# Edit by edit on a tea plant glycosyltransferase: what makes a better binder?

The target is a UDP-glycosyltransferases domain-containing protein from *Camellia sinensis*, the tea plant; the sequence shown may be one domain of it. Enzymes of this family transfer sugars from UDP-sugars onto other molecules. The binder is a single chain of 63 residues.

Target: MYISFGSFFNLQLQEMEEIVRGLLESNRPFLWVLRVLPDGEKQEDKLSCKEKLEKQGLIVPWCSQVEVLSHPSVGRFVTHCGWNSTLESLVLGIPVLCLPQFTDQPTNAKLLEDEFETGVRAMENDEGIVEGDEIKRCIELVMGDGKIGEEIKKNSKKWKYLAKEAVKEGGSSHKNLRTFVDEIDDGF

Starting binder: DSLNFGGMSKEELLAFLIDLSEFSSAKAKEYRKKGDIEKFRMFIRFFAFVIEKQIEVIEELNQ

A model of the two together, with the target as the first chain:
């Protein structure tokens, strides 16, 4: 499971601790990208459970996102749903757990869940925070063998296929070649 | 088609392709806001192409 929230947004410590709780309770391997802050401070050093997390997964300051998401061992993507990451998830055929923060991210998360059907949105509480129990629930939905997890997996493979066909559109010989671009456009 | 830059290492090429994918996605977002559907579609296709090239270079690096 790969976790990244984009390059210039820093989660509040309370939000990070809820993600930590959801990850630990899920007991699933992970790779989490936590960028070094502008003052040189490592974000993971603020976490109360850093040692437990490092027994379960890996925390790194940077990685190539496409390299990680294309790796056979990475089957799921936890993301803020920035535009670039949303497009990458569709092109690479990777199911998404959506944790939108601001800007166009809530709109992109809605598209992933409702229109593309390749993701699940985690719900905020009344204070605008996604709790660890909700994060665990979403992880189990996306990674589980239930109906929702199987549909998301199927739809993610469909989008990967459509993206590959769109790239090969040299002579417009394939019926579905334009669907990928049109469906992204129609989602607005 | 093939992105072949003589003299670049595979690591340098991957960094360039990453930058190019970010440029392409940003341009697609820009033209979508402007309502220019033709350029939006062009940059989405280019983005997908650059992702495939990144994968190819990554596979070569892992040899």
């Amino acid at each position: 499971m790969y976790i990244s929230f984009g390059s210039f947004f820093n989660l509040q410590l309370q939000e990070m601790e809820e993600i930590v709780r959801g990850l630990l309770e899920s007991n699933r391997p992970f790779l989490w990208v936590l960028r070094v802050l502008p003052d040189g401070e490592k974000q993971e050093d603020k976490l109360s459970c850093k040692e437990k997390l490092e027994k379960q997964g890996l925390i790194v300051p940077w990685c190539s996102q496409v390299e990680v998401l294309s790796h056979p061992s990475v089957g799921r993507f936890v993301t803020h749903c920035g535009w670039n990451s949303t497009l990458e998830s569709l092109v690479l055929g990777i199911p998404v757990l959506c944790l939108p923060q601001f800007t166009d991210q809530p709109t992109n998360a809605k598209l992933l869940e409702d229109e593309f059907e390749t993701g699940v949105r985690a719900m905020e509480n009344d204070e605008g925070i996604v709790e660890g129990d909700e994060i665990k629930r979403c992880i189990e939905l996306v990674m589980g063998d239930g109906k929702i997890g199987e549909e998301i997996k199927k739809n993610s493979k469909k989008w990967k296929y459509l993206a590959k066909e769109a790239v090969k559109e040299g002579g417009s010989s394939h019926k579905n070649l334009r669907t990928f671009v049109d469906e992204i456009d129609d989602g607005f | 088609d093939s992105l072949n830059f003589g003299g670049m290492s595979k690591e340098e090429l991957l960094a360039f392709l990453i930058d190019l994918s970010e440029f392409s996605s940003a341009k697609a977002k820009e033209y979508r806001k402007k309502g220019d559907i033709e350029k939006f579609r062009m940059f989405i296709r280019f983005f997908a192409f650059v992702i495939e090239k990144q994968i190819e270079v990554i596979e070569e690096l892992n040899q």

The site on the target is mostly helical. Its middle is greasy, with V66, L87, V91, L92, A163, V167, L177, F180, V181 and I184. Polar and charged residues lie around it, among them E67, N84, D104, E115, R178 and D182, and W83 offers a broad aromatic face. The binder's helix 1 and helix 2 supply most of the positions discussed below.

Both the structures and the binding outcomes here come from computation; nothing was measured. The starting binder has no reliable modelled pose, so its own contacts can't be described. Each round edits the template, meaning the best design so far.

## Round 1: F16Y/I37L

The template is the starting binder. F16 on helix 1 becomes tyrosine and I37 on helix 2 becomes leucine. Does the pair help?

Result: The edited design is predicted to improve binding, and it becomes the template. The contacts explain little of this: Y16 has no lasting contact with the target, and L37 only grazes the target's D185. With no trusted earlier pose to compare, neither edit can be credited alone.

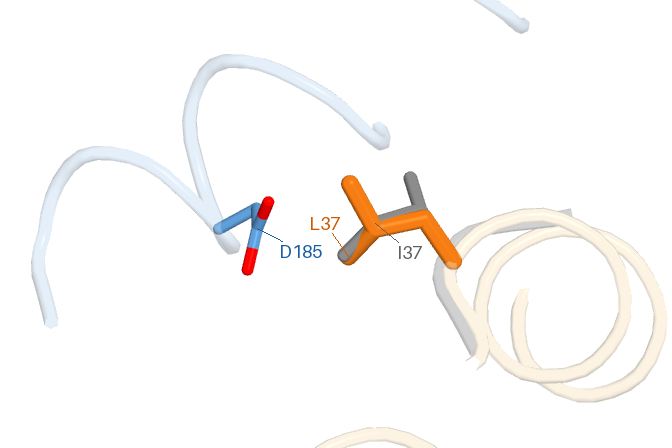
Close-up of I37L, with the old side chain in gray, the new one in orange and the target's D185 in blue. The close-ups each come from a single predicted structure, whose polar contacts are dashed; the text counts only contacts that most of the models share.

## Round 2: E22Q/I51F

On helix 1, E22 loses its charge as glutamine. On helix 2, I51 becomes the larger, aromatic phenylalanine. What happens to binding?

Result: The modelled interaction gets much weaker, and the template stays. Before the edits, I51 sits against the target's V66, V91 and L92, while E22 only brushes N84. Afterwards neither position has a trustworthy pose. Phenylalanine may be too bulky for the space isoleucine fills, though the two edits are not separated.

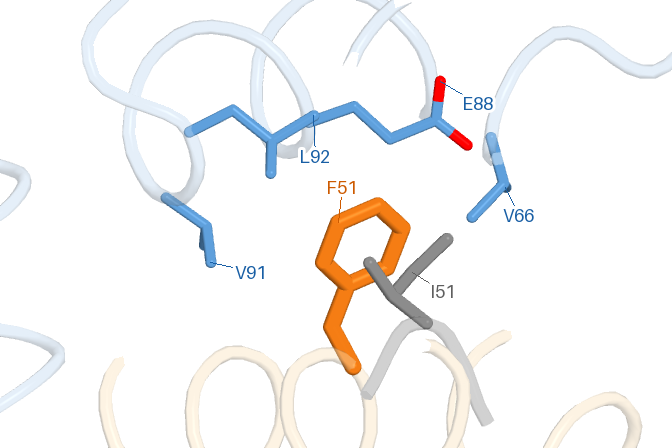
Close-up of I51F with the target's V66, E88, V91 and L92.

## Round 3: I44F

A single edit on helix 2 swaps isoleucine for phenylalanine at position 44. Is the larger side chain useful here?

Result: Yes, this design is expected to be a stronger binder, and F44 is carried forward. I44 touches the target's L87 and F180; F44 keeps L87, gives up F180 and reaches V91 and A163. The binder's F5 also gains contact with L177. The likely reason is that a larger greasy surface suits this greasy part of the target.

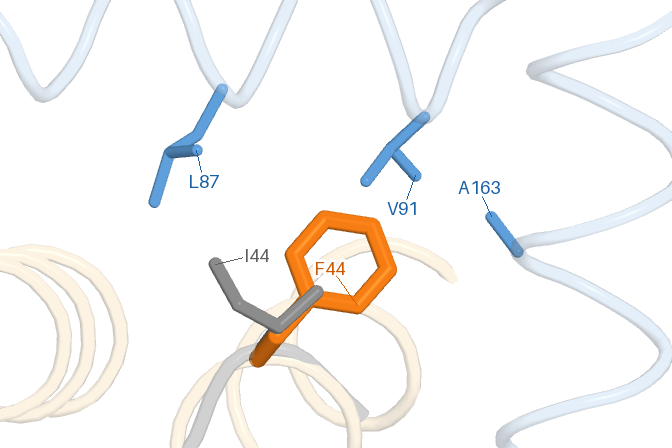
Close-up of I44F, the old binder laid onto the new pose, with the target's L87, V91 and A163.

## Round 4: F23Y/S25A

Both edits are on helix 1: F23 gains a hydroxyl as tyrosine, and S25 loses one as alanine. Do they add up to a gain?

Result: The pair is predicted to improve binding and joins the template. Y23 now rests against the target's I184, where F23 has no lasting contact. A25 gives up the serine's hydrogen bond to N84 but keeps the one from its backbone to W83. The new contact at I184 may outweigh the lost bond, but the edits were not tried apart.

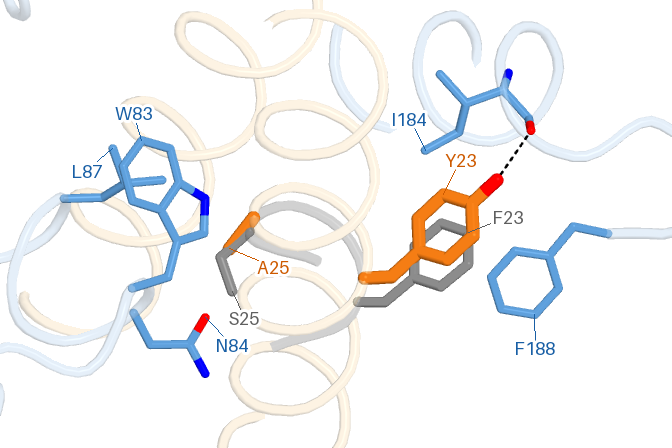
Close-up of F23Y and S25A with the target's W83, N84, L87, I184 and F188.

## Round 5: M42F/F49Y/I51L/Q54A

Four edits fall on helix 2: M42 becomes phenylalanine, F49 tyrosine, I51 leucine and Q54 alanine. Does this reshaped face hold the target better?

Result: No, it is expected to be a far weaker binder, and the template is unchanged. Y49 keeps the target's V167 but loses L177. L51 keeps V66 and V91, trading L92 for E88. A54 loses Q54's contact with V66, and position 42 touches nothing lasting either way. Elsewhere, R45, E52 and I55 each lose a contact, while I58 gains V66. Tyrosine's polar hydroxyl may suit the greasy surroundings of position 49 poorly, but the blame can't be divided.

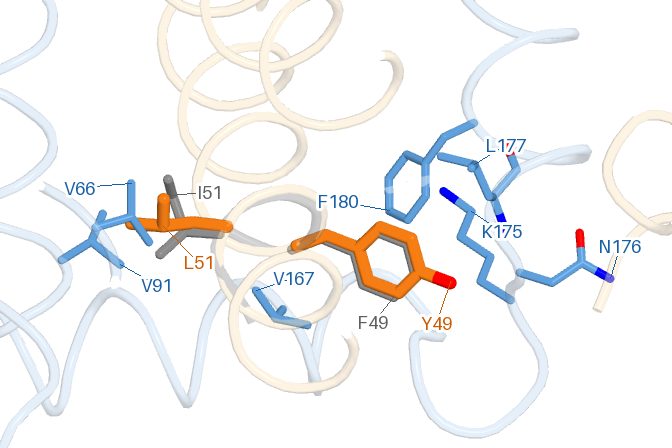
Close-up of F49Y and I51L with the target's V66, V91, V167, K175, N176, L177 and F180.

## Round 6: R45I/I51P

Still on helix 2, R45 becomes isoleucine and I51 becomes proline. Can the helix take both?

Result: The modelled interaction weakens greatly, so the template stays. In it, R45 lies along the target's A166, V167 and G170, and I51 fills its place by V66, V91 and L92. The variant has no dependable pose at either position. Proline tends to disrupt helices, which is a likely cause, though R45I may contribute.

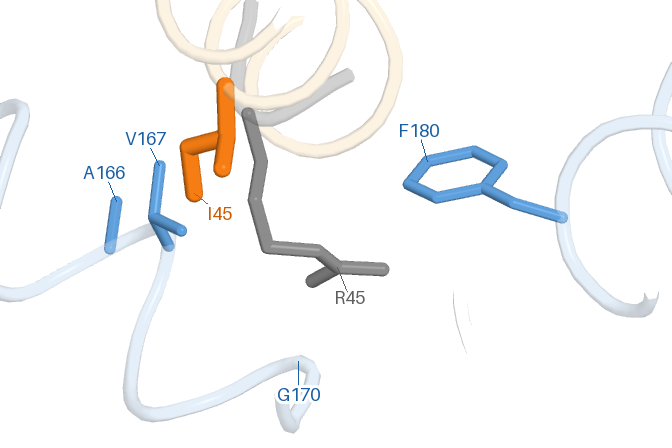
Close-up of R45I, the variant laid onto the earlier design's pose, with the target's A166, V167, G170 and F180.

## Round 7: Y16F/A25P/E52D

On helix 1, Y16 returns to phenylalanine and A25 becomes proline. On helix 2, E52 shortens to aspartate. How does the design fare?

Result: Binding is predicted to be badly impaired, and nothing is carried forward. The template has a light touch from Y16 to the target's V181, a backbone hydrogen bond from A25 to W83, and E52 against V167. None of these can be placed confidently afterwards. Proline within helix 1 is again a plausible culprit, but the other two edits can't be cleared.

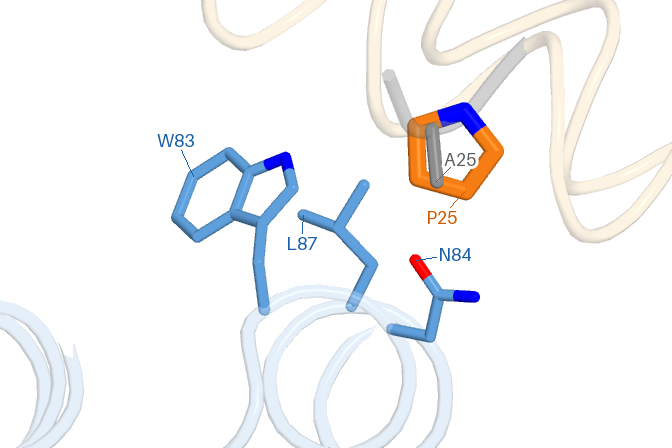
Close-up of A25P with the target's W83, N84 and L87.

## Round 8: F46K

One edit on helix 2 replaces the aromatic F46 with a long, positively charged lysine. Is that a good trade?

Result: The design is expected to be a stronger binder, and K46 enters the template. The listed contacts don't explain why, since both side chains lie against the target's F180 and I184. Lysine's positive charge may suit the nearby acidic residues, such as E183, although no salt bridge is seen.

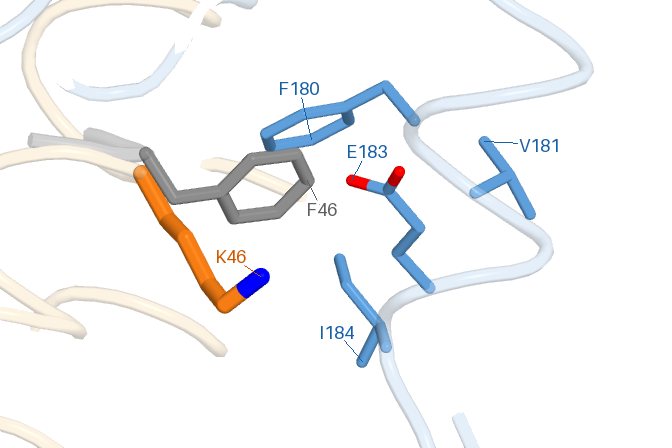
Close-up of F46K with the target's F180, V181, E183 and I184.

## Round 9: K29Q

On helix 1, the charged K29 becomes the neutral glutamine. Does the missing charge matter?

Result: Hardly at all: predicted binding is about the same, and the template keeps K29. The lysine lies against the target's W83 and forms a salt bridge with D104. Glutamine stays on W83 and makes a hydrogen bond to D104, which probably makes up for the lost charge pairing.

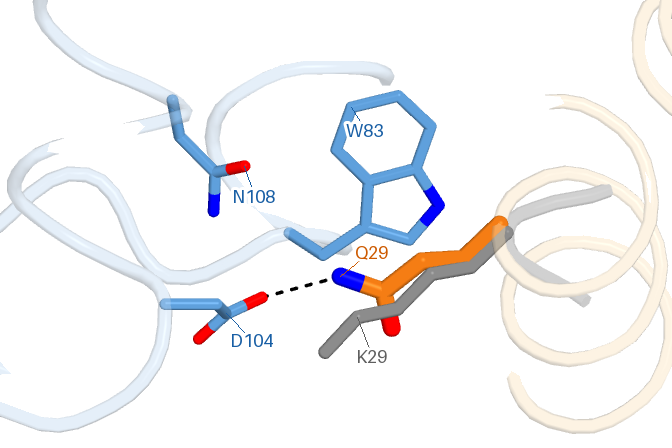
Close-up of K29Q with the target's W83, D104 and N108.

## Round 10: E52F

On helix 2, the acidic E52 becomes phenylalanine. Does a greasy ring do better?

Result: The modelled interaction is essentially unchanged, and the template keeps E52. The contacts do grow, from the target's V167 alone to V91, A163, K164 and V167. More contact, then, doesn't by itself bring a better prediction, and the contacts don't show why.

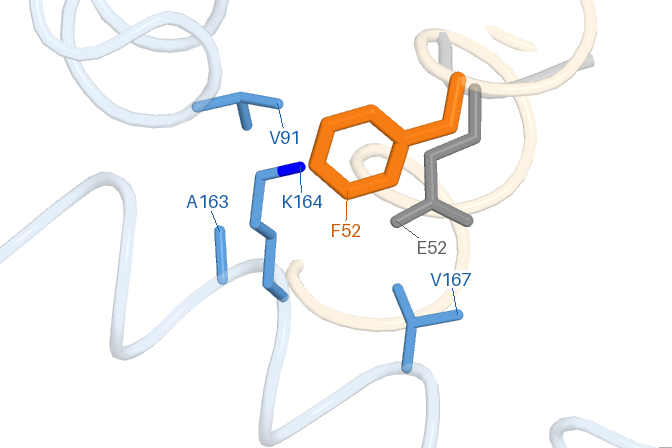
Close-up of E52F with the target's V91, A163, K164 and V167.

## Round 11: E30K/M42R/R45A/E52F

E52F returns with company: E30K on helix 1, and M42R and R45A on helix 2. Does the set do what E52F alone does not?

Result: This set is predicted to improve binding, and all four edits are carried forward. R42 forms a salt bridge with the target's D186, where M42 has no lasting contact. A45 keeps A166 but loses V167, which F52 still touches along with V91 and K164. K30 touches nothing lasting. The new charge pairing at D186 is a reasonable explanation, but it is not isolated from the other edits.

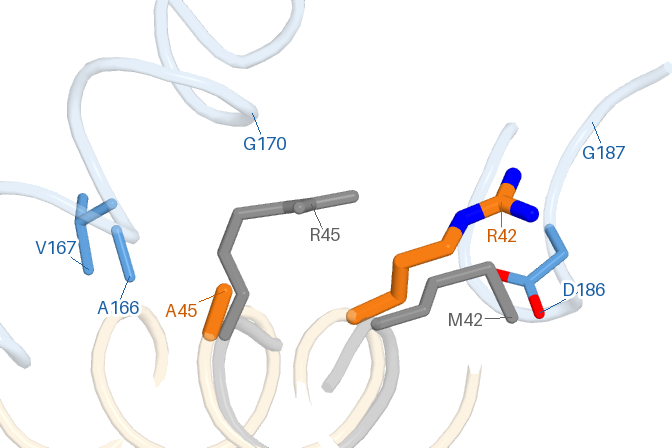
Close-up of M42R and R45A with the target's A166, V167, G170, D186 and G187.

## Round 12: K29Q

The glutamine swap on helix 1 is tried again, now on the updated template. Does the new background change the answer?

Result: No, predicted binding again stays about level, and K29 remains. The exchange is the same as before: a salt bridge to the target's D104 becomes a hydrogen bond, and W83 stays covered. Either side chain seems able to satisfy this polar spot.

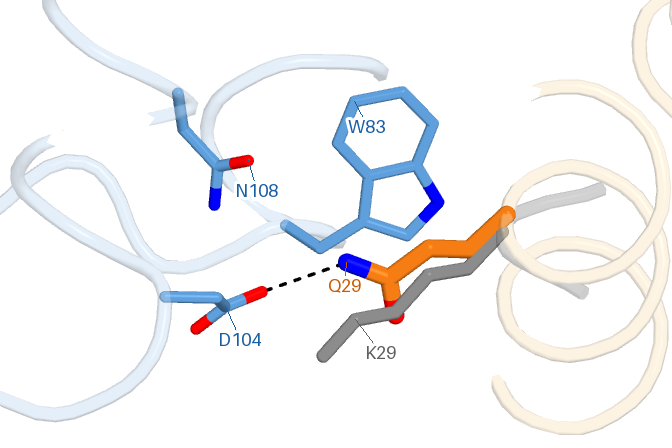
Close-up of K29Q with the target's W83, D104 and N108.

## Round 13: D1S/K29Q/R32H

K29Q now comes with two partners: D1 in the opening loop becomes serine, and R32 on helix 1 becomes histidine. Is the trio any different?

Result: It is expected to be a stronger binder, and all three edits enter the template. S1 hydrogen-bonds to the target's R178 and, through its backbone, to D182; D1 has no lasting contact. H32 stays against L111 and replaces a salt bridge to E115 with a hydrogen bond. Y23 loses D185 and F49 loses H174. Since K29Q alone changes little, the gain probably lies with D1S, R32H or the combination.

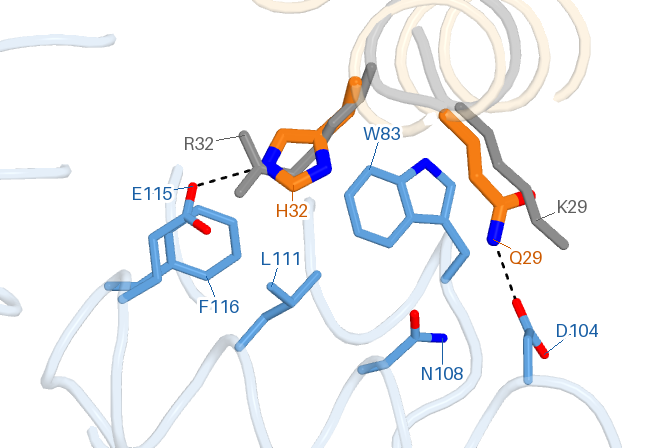
Close-up of K29Q and R32H with the target's W83, D104, N108, L111, E115 and F116.

## Round 14: S1D/A25Y

S1 goes back to aspartate, and A25 on helix 1 becomes the much larger tyrosine. What does the design lose or gain?

Result: The modelled interaction gets far weaker, and the template stands. D1 loses both hydrogen bonds, to the target's R178 and D182. Y25 keeps the backbone bond to W83 and adds contact with W83 and N84, yet the prediction still falls. Aspartate's negative charge may sit badly near the acidic D182, but tyrosine's bulk could matter as much.

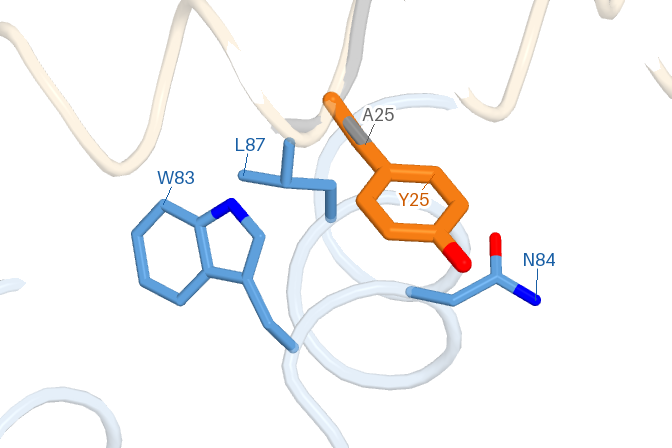
Close-up of A25Y with the target's W83, N84 and L87.

## Round 15: L17E/F49Y

On helix 1, the greasy L17 becomes the charged glutamate. On helix 2, F49Y is tried again. Will the greasy patch accept them?

Result: The pair is predicted to impair binding severely, and neither is kept. E17 still touches the target's L177, but Y49 loses L177 while holding V167 and F180. Y16 and L20 gain L177, whereas F5 loses V181 and Q54 loses V66. Putting a charge against a greasy leucine is a likely cost, though F49Y may share it.

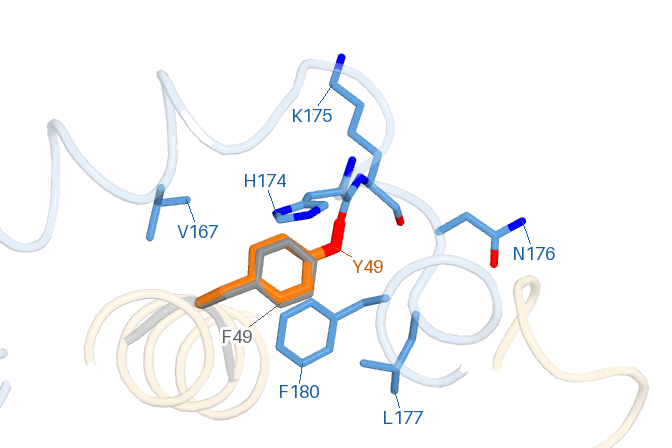
Close-up of F49Y with the target's V167, H174, K175, N176, L177 and F180.

## Round 16: F5I/A25L/V50Y/I51L

The loop residue F5 becomes isoleucine, A25 on helix 1 becomes leucine, and on helix 2 V50 becomes tyrosine and I51 leucine. Can the interface absorb all four?

Result: It is expected to be a much weaker binder, and the template is kept. There, F5 covers the target's L177, R178 and V181, A25 bonds to W83 through its backbone, V50 meets F180, and I51 meets V66, V91 and L92. No position has a reliable pose after the edits. Changing the size and shape of several contact residues at once may upset the fit, but no single edit can be blamed.

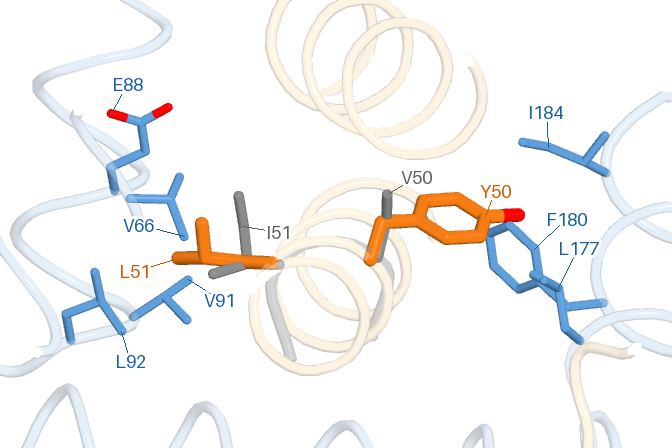
Close-up of V50Y and I51L, the variant laid onto the earlier design's pose, with the target's V66, E88, V91, L92, L177, F180 and I184.

## The final design

The overall best is the design from round 13. It is predicted to bind far more strongly than the starting binder, with a confident modelled interface.

Final binder: SSLNFGGMSKEELLAYLIDLSEYSAAKAQKYHKKGDLEKFRRFFAKFAFVIFKQIEVIEELNQ

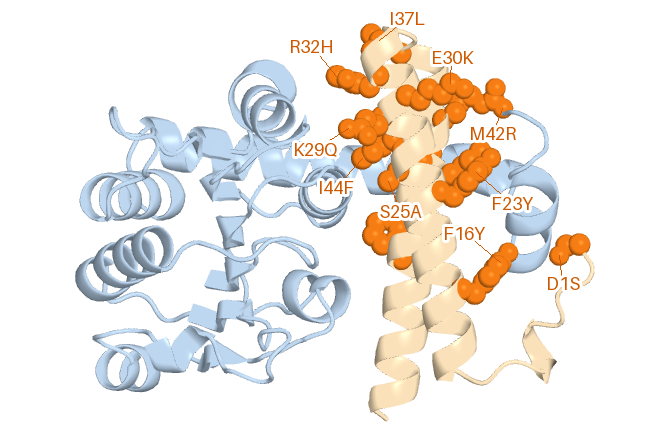
The whole final complex, with the target in pale blue, the binder in pale orange and the side chains that differ from the start as orange spheres.

## What this target wants from a binder

The predictions favor a greasy core on helix 2. F44 covers the target's L87, L90, V91, W159 and A163, and I44F is a gain when tried alone. F49 sits against V167, L177 and F180, and I51 against V66, V91 and L92. Tyrosine at 49, and phenylalanine, leucine or proline at 51, appear only in designs predicted to be far worse, though always alongside other edits. F52 adds contact but is neutral alone.

From the other side, greasy F5 and L17 meet L177. A charge at 17 looks unwise, with the doubt that L17E was never tested alone.

Around the edge, polar side chains suit the predictions. Q29 or K29 serves D104 equally well, H32 reaches E115, and S1 bonds to R178 and D182. Lysine at 46 is a gain by itself. R42 arrives in a favorable set, but its salt bridge to D186 is absent from the final pose, where it rests on F188 instead.

At 25, small alanine is the favored choice, its backbone bonded to W83; proline, tyrosine and leucine there all belong to designs that fall sharply. The safest reading is to keep the core greasy and well fitted, place polar groups at the rim, and avoid proline within the helices.